# Reshaping a nanobody against carbon monoxide dehydrogenase

The target, a carbon monoxide dehydrogenase sequence from Alphaproteobacteria: MDLQNTQVIAAPRSEVWAAINDPDVLKRCIPGCEEIERVSDTELDAKITLKIGPVKASFKGKVTYEDVREPESLTLAGEGSGGVAGSAKGSADVTLKEVPEGTELSYEVRVNISGKIAQLGSRLINSTAKKLTGQFFERLEAEFAQAE

The starting nanobody: QVQLVESGGGSVQAGGSLRLSCAASGQTLSTYTVGWFRQAPGKEREGVAALIVKYGIPYYADSVKGRFTVSLDNAKNTVYLQMNSLKPEDTALYYCAAKKGVLFRFKRRELYDYWGQGTQVTVSA

Predicted starting complex, target first:
Amino acid sequence: MDLQNTQVIAAPRSEVWAAINDPDVLKRCIPGCEEIERVSDTELDAKITLKIGPVKASFKGKVTYEDVREPESLTLAGEGSGGVAGSAKGSADVTLKEVPEGTELSYEVRVNISGKIAQLGSRLINSTAKKLTGQFFERLEAEFAQAE
Amino acid sequence: QVQLVESGGGSVQAGGSLRLSCAASGQTLSTYTVGWFRQAPGKEREGVAALIVKYGIPYYADSVKGRFTVSLDNAKNTVYLQMNSLKPEDTALYYCAAKKGVLFRFKRRELYDYWGQGTQVTVSA
Repeated sequence: MDLQNTQVIAAPRSEVWAAINDPDVLKRCIPGCEEIERVSDTELDAKITLKIGPVKASFKGKVTYEDVREPESLTLAGEGSGGVAGSAKGSADVTLKEVPEGTELSYEVRVNISGKIAQLGSRLINSTAKKLTGQFFERLEAEFAQAE
Repeated sequence: QVQLVESGGGSVQAGGSLRLSCAASGQTLSTYTVGWFRQAPGKEREGVAALIVKYGIPYYADSVKGRFTVSLDNAKNTVYLQMNSLKPEDTALYYCAAKKGVLFRFKRRELYDYWGQGTQVTVSA
């Protein structure tokens, strides 16, 4: 499964960079994220529970920061296991570009899914991914306090 | 758990300077956002400055911008609030507060988990 999009966030690039590299911000922004913690300069451990159609899956896994070019780009690579629900492995390329309105965040995600979740079919998986991505960016934008 | 102790308060005439300290124990501040708040008699506690420690990103309320500066002494695990060109309206009980991680909405006192007991600053005309 491949997912690609671009979003403009009304915040300076340095703040968006700080946000996406902070496990406590990520925990607040990632839907279903129960635990996330930095275990080294480049590695996070995470636990995320999601409902995808009739399947409720709790994924545990590791995420690694690769090819980091602060404050412009990074790659997140990861894999996780949800037991009987299946497993996921993938990567995300993230690029931040300064624009007059703030920061243009571009991402390209590649994910391989196996197990019960994969059997649900691409339409449900893709619609769920779009929903979760939308929720992530809504929460991320709320982290930047324009009204304050 | 982190514990915070403010110090450096006192009395000064208008135009003077003071430096407040927020000393932390229990954990390092390196992964925290430290905020400075003040409360004048009969008023709500208001945020005046903050520092996202890991990235060195400071924030200031408009009322203190250009006069107040936040900084970190990593070796002492202490955040400072340098207050210059003080005015009588700066008179208040000053508190430091901390939140783990990055916090951009620095004036929102309800988002901070740890608080000091406060240090009094009095500015006479």

The target site combined a largely helical stretch from Ser14 to Arg28 with the chain's end, Ala142 to Glu148. Its nonpolar Ala18, Ala19, Val25 and Phe144 lay among acidic residues, including Glu15, Asp22 and Glu148. The nanobody approached through its CDR2 and CDR3 loops.

All structures and binding outcomes here came from computation, not measurement. Every change was to the nanobody, and numbering runs sequentially along each chain.

## 1. Gly101Tyr and Val102Asp

With Gly101Tyr and Val102Asp in CDR3, the modelled interface deteriorated sharply, leaving no reliable pose. Gly101 had only grazed the target, while Val102 had rested against its Asp22 and Val25. Aspartate there may have swapped nonpolar packing for charge repulsion. The starting design remained the current lead.

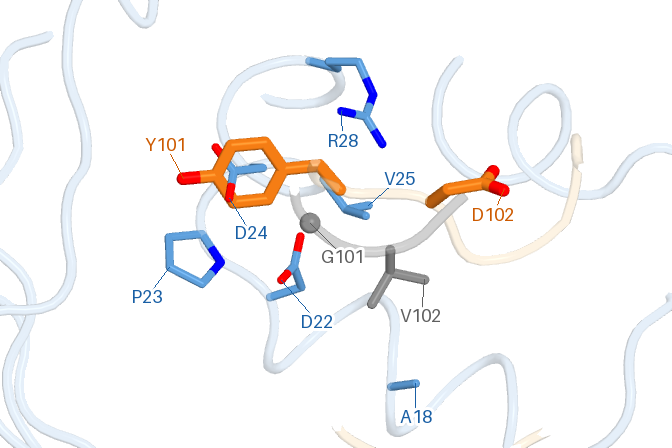
Val102Asp and Gly101Tyr overlaid on the earlier pose, with old side chains gray, new ones orange, and target residues including Asp22 and Val25 blue. Dashes in these pictures mark polar contacts in a single prediction; a bond that most other predictions lack is treated as absent in the text.

## 2. Arg105Asn and Phe106Tyr

Arg105Asn and Phe106Tyr made binding more likely, by the model. In CDR3, Arg105 had leaned on target Ala145. The shorter asparagine hydrogen-bonded to the target backbone at Ala142 and Glu143 and nestled against Glu143 and Phe144, plausibly because helix ends expose carbonyls to donors. Phe106 had lacked a steady partner, whereas Tyr106 lay against target Gln146 and bonded to it through its own backbone.

Elsewhere, Lys54 gained a salt bridge and Tyr55 a hydrogen bond to target Asp22, and Lys107's backbone bonded to Gln146. Val102 lost its bond to Asp22, and Phe104 its contact with Glu143. This mutant became the current lead.

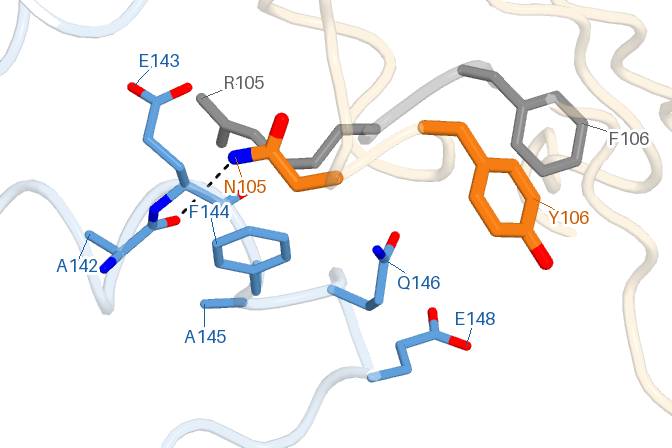
Arg105Asn and Phe106Tyr beside target Ala142, Glu143 and Gln146.

## 3. Tyr55Leu and Tyr106His

Tyr55Leu with Tyr106His left the nanobody far less likely to bind, by the model. The pose shifted: Leu55 only brushed target Ala18, and His106 scarcely reached Gln146. Leucine has no hydroxyl to offer target Asp22, which may explain part of the loss.

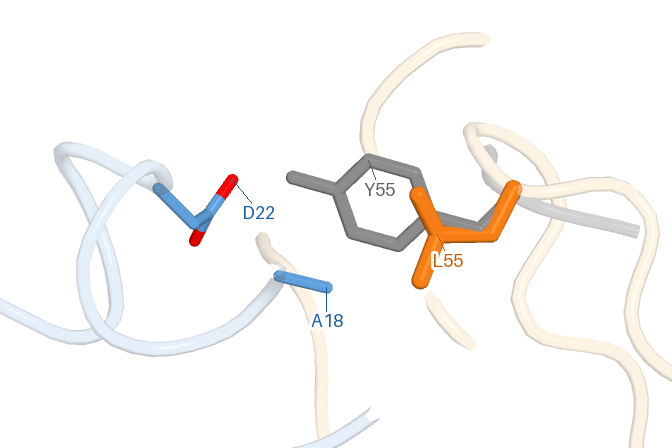
Tyr55Leu beside target Ala18 and Asp22.

## 4. Lys54Tyr, Tyr55Leu and Tyr106Phe

After Lys54Tyr, Tyr55Leu and Tyr106Phe, the modelled interface was much worse, and its geometry uncertain. The CDR2 changes removed both the positive charge and the hydrogen-bonding side chain that had engaged target Asp22, a likely cost.

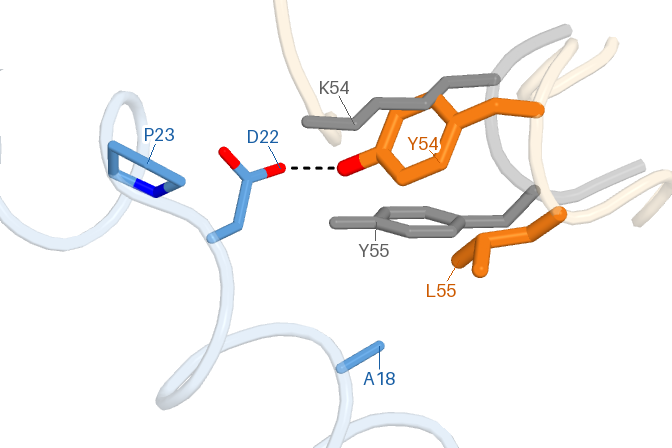
Tyr55Leu and Lys54Tyr near target Ala18, Asp22 and Pro23.

## 5. Tyr59Arg, Phe104Asp and Lys107Asn

Combining Tyr59Arg, Phe104Asp and Lys107Asn made predicted binding far less likely, with no dependable placement. Tyr59 had bonded to target Glu15, and Lys107 to Gln146. Phe104 had covered target Glu15, Ala18, Ala19 and Phe144, a patch probably too nonpolar and acidic to welcome aspartate.

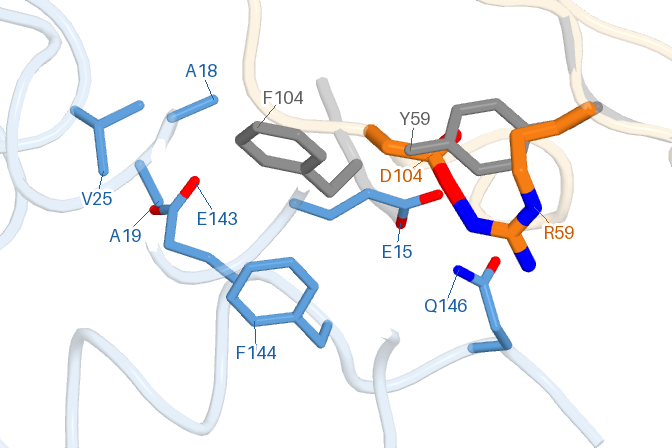
Phe104Asp and Tyr59Arg overlaid on the earlier pose, near target Glu15 and Phe144.

## 6. Gly101Asn, Phe104Tyr and Asn105Leu

Gly101Asn, Phe104Tyr and Asn105Leu greatly weakened the modelled interface. No convincing pose emerged, but the mutant had given up a flexible glycine, added a hydroxyl to a well-packed ring and removed the amide beside the target's helix end.

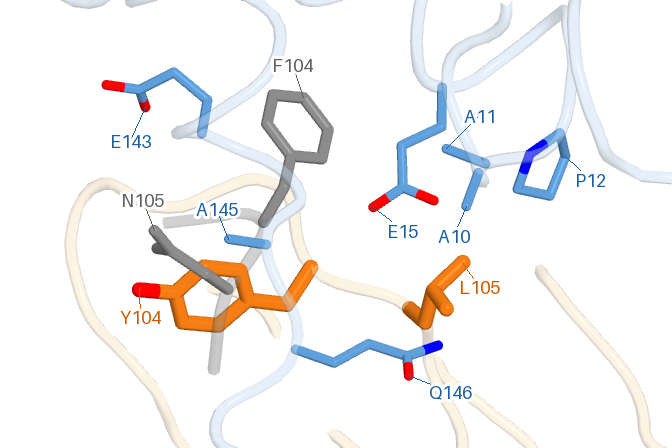
Phe104Tyr and Asn105Leu with target Pro12, Glu15 and Glu143.

## 7. Gly101Val, Val102Leu and Tyr106Phe

The mutant carrying Gly101Val, Val102Leu and Tyr106Phe was far less likely to bind, by the model, and could not be placed reliably. Val102 had touched target Val25 and bonded through its backbone to Arg28. Extra bulk at 101 and 102 may have distorted that stretch.

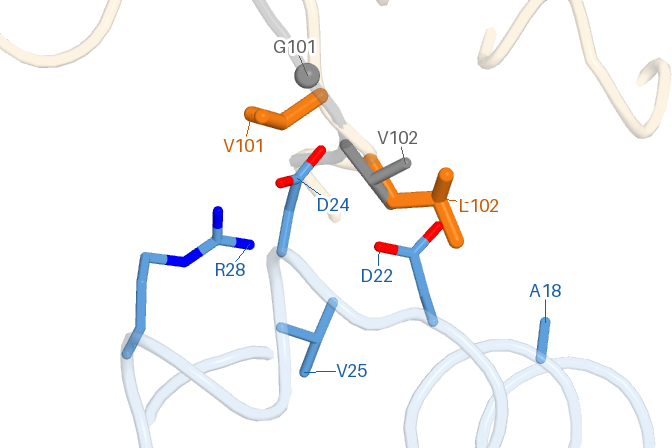
Val102Leu and Gly101Val near target Asp24, Val25 and Arg28.

## 8. Phe104Tyr and Asn105His

With Phe104Tyr and Asn105His, the modelled interface deteriorated badly, and the pose became doubtful. Both original residues had pressed against target Phe144. Their replacements kept the aromatic ring and the capacity for hydrogen bonding, suggesting that exact shape mattered too.

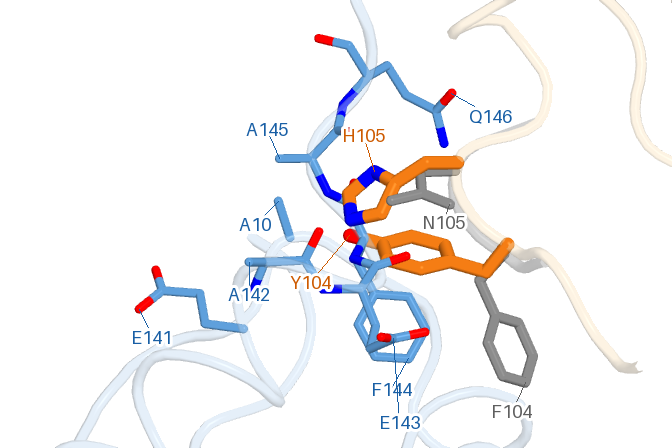
Phe104Tyr and Asn105His overlaid on the earlier pose, near target Glu143 and Phe144.

## 9. Tyr59Leu, Phe104Ser and Asn105Trp

Tyr59Leu, Phe104Ser and Asn105Trp steeply lowered the predicted chance of binding, and no trustworthy pose remained. Leucine could not reproduce tyrosine's bond to target Glu15, serine offered little packing surface, and tryptophan may have crowded the helix end.

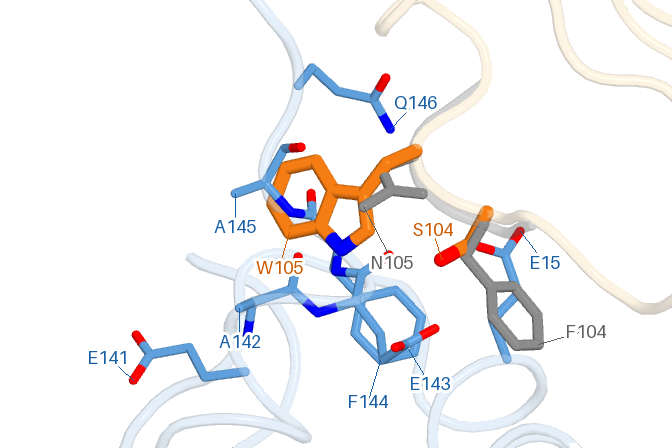
Phe104Ser and Asn105Trp overlaid on the earlier pose, near target Glu15 and Glu143.

## 10. Phe104Met, Tyr106His and Lys107Tyr

Introducing Phe104Met, Tyr106His and Lys107Tyr gave a far poorer modelled interface with no clear arrangement. Methionine is nonpolar but lacks the flat ring that had met target Ala18, Ala19 and Phe144. The other changes may have disturbed the hold on target Gln146.

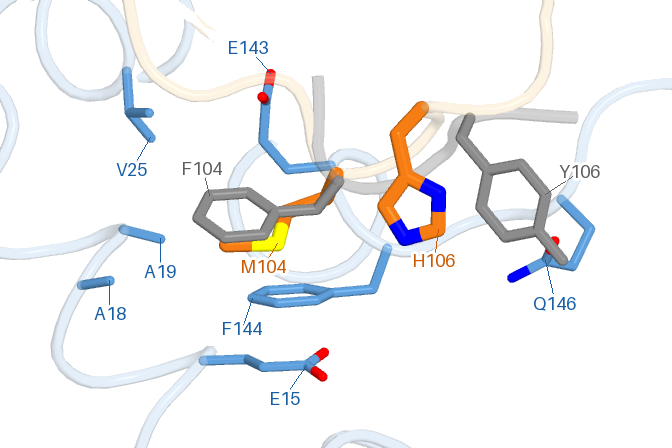
Phe104Met and Tyr106His with target Ala19, Phe144 and Gln146.

## 11. Ile52His and Asn105Arg

Ile52His and Asn105Arg made binding much less likely, by the model, and left the pose unresolved. Asn105 had bonded to the target backbone, but arginine can also donate hydrogen bonds, and Ile52 in CDR2 had no steady target contact. The contacts alone did not explain this result.

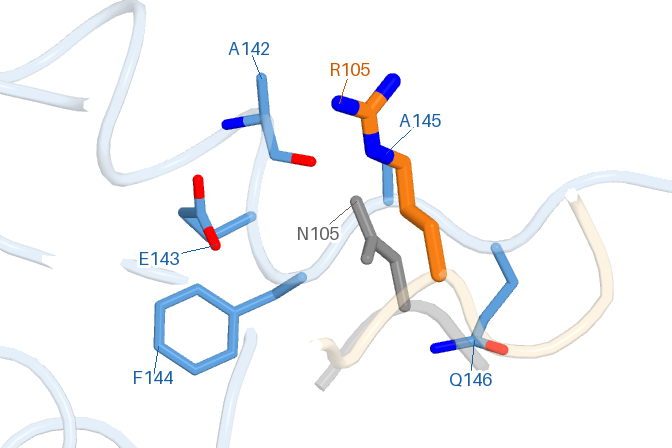
Asn105Arg beside target Ala142 through Gln146.

## 12. Phe104Tyr and Asn105Arg

When Phe104Tyr was paired with Asn105Arg, the modelled interface worsened severely, without a credible pose. Tyrosine's hydroxyl may have been costly to bury near target Ala19 and Phe144, although this pair could not isolate that effect.

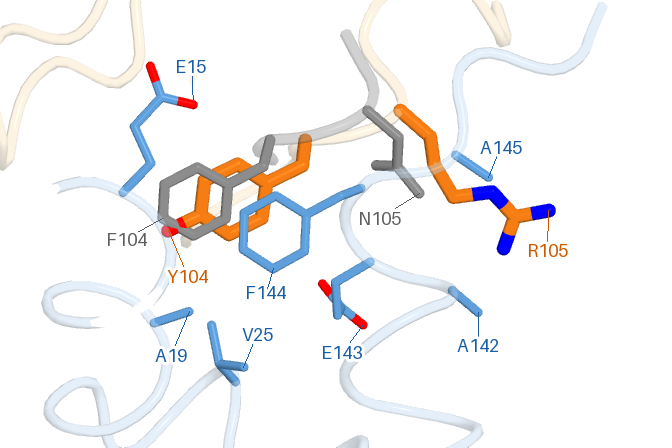
Phe104Tyr and Asn105Arg near target Ala19, Ala142 and Phe144.

## 13. Tyr59Val, Gly101Arg and Phe104Ser

Tyr59Val, Gly101Arg and Phe104Ser left predicted binding far less likely and the placement uncertain. Arginine might have complemented nearby target Asp24, but the mutant also shed the aromatic rings that had rested on Glu15.

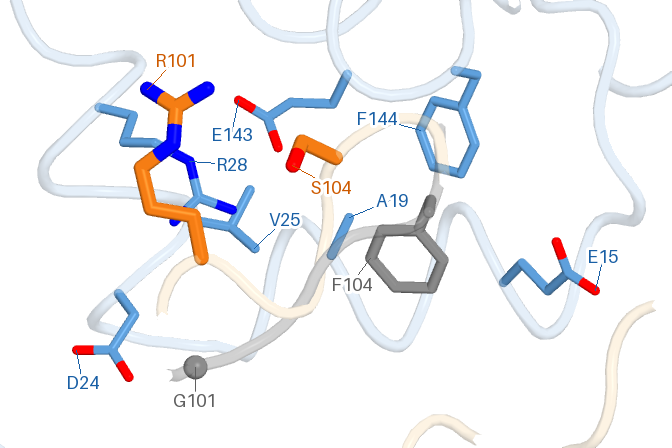
Phe104Ser and Gly101Arg overlaid on the earlier pose, near target Glu15, Asp24 and Phe144.

## 14. Tyr55Ile and Phe104Asp

Following Tyr55Ile and Phe104Asp, the modelled interface deteriorated greatly and no pose was convincing. Both rings had covered target Ala18. Losing them, along with Tyr55's bond to Asp22, probably undermined both loops' contacts.

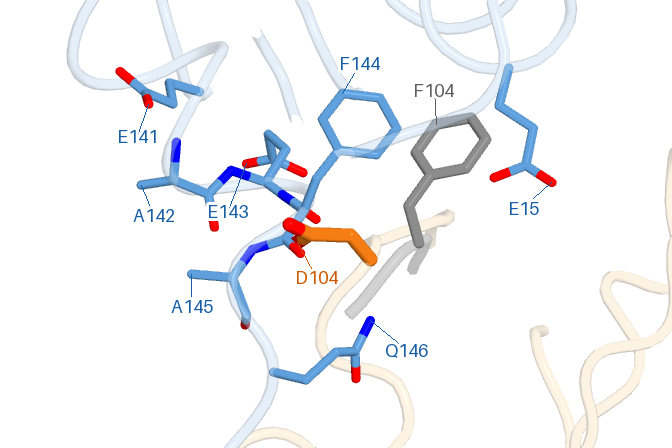
Phe104Asp overlaid on the earlier pose, near target Glu15 and Phe144.

## 15. Val102Gly, Phe104Tyr and Tyr106Trp

With Val102Gly, Phe104Tyr and Tyr106Trp, the model judged binding far less likely and found no reliable fit. Glycine removed the side chain touching target Val25, while the larger rings may have sat poorly against Phe144 and Gln146.

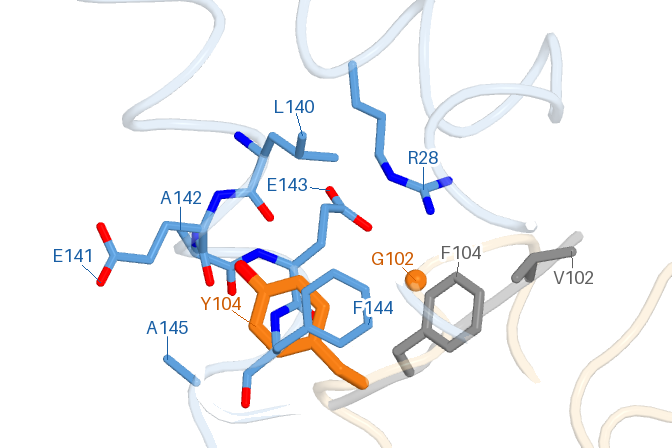
Phe104Tyr and Val102Gly overlaid on the earlier pose, near target Arg28 and Phe144.

## 16. Leu103Ser, Asn105Arg and Glu110Ser

Leu103Ser, Asn105Arg and Glu110Ser greatly improved the modelled interface. Within CDR3, position 103 had no steady target contact before or after. Arg105 kept a bond to the target backbone at Ala142 but gave up asparagine's contacts with Glu143 and Phe144. Ser110 hydrogen-bonded to target Glu148, which Glu110 had not engaged, perhaps because like charges repel.

Tyr106 took over from Tyr59 in packing against and bonding to target Glu15. Arg108 gained a bond to the target backbone at Ala147, while Val102 lost its bond to Arg28. No single change could be credited, and all were carried into the current lead.

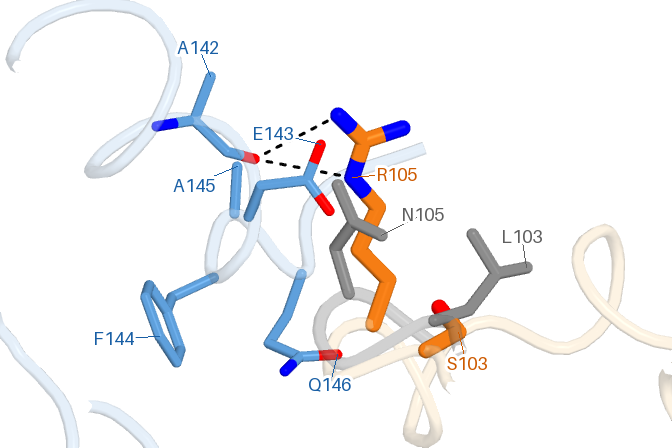
Asn105Arg and Leu103Ser with target Ala142 through Gln146.

## The best design and what the target wants

Mutant 16 was the best overall, with a confidently predicted interface far better than the starting one. Position 105 had returned to arginine, so its net changes were Leu103Ser, Phe106Tyr and Glu110Ser.

Its sequence: QVQLVESGGGSVQAGGSLRLSCAASGQTLSTYTVGWFRQAPGKEREGVAALIVKYGIPYYADSVKGRFTVSLDNAKNTVYLQMNSLKPEDTALYYCAAKKGVSFRYKRRSLYDYWGQGTQVTVSA

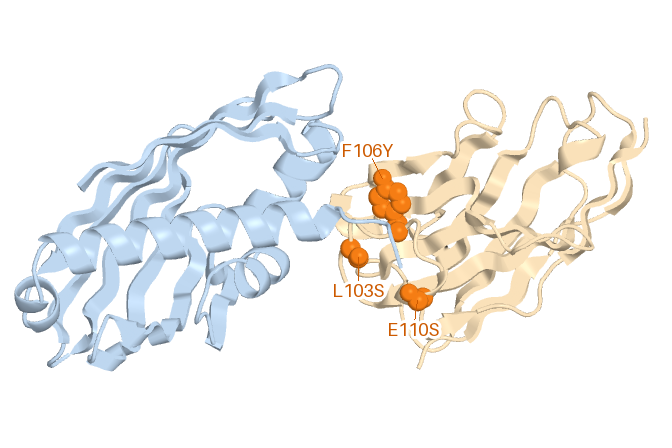
The final complex, with the target pale blue, the nanobody pale orange, and side chains differing from the start as orange spheres.

The predictions favored a nonpolar center ringed by partners for the target's acids. Nanobody Phe104 covered target Ala18, Ala19 and Phe144. Positively charged Lys54 and hydroxyl-bearing Tyr55 met Asp22, while Tyr106 and the nonpolar Ile57 met Glu15. Nanobody residues 107 to 110 held the target's tail, largely through hydrogen bonds involving backbone, with a small, neutral serine facing Glu148.

At 105, the predictions favored a hydrogen-bond donor for the helix end, but context mattered: arginine appeared in both the best design and much poorer mutants.

They argued against replacing Phe104, even with tyrosine or methionine, putting aliphatic residues at 55, or altering Gly101 and Val102. Those changes always came with others, so each warning remains an inference.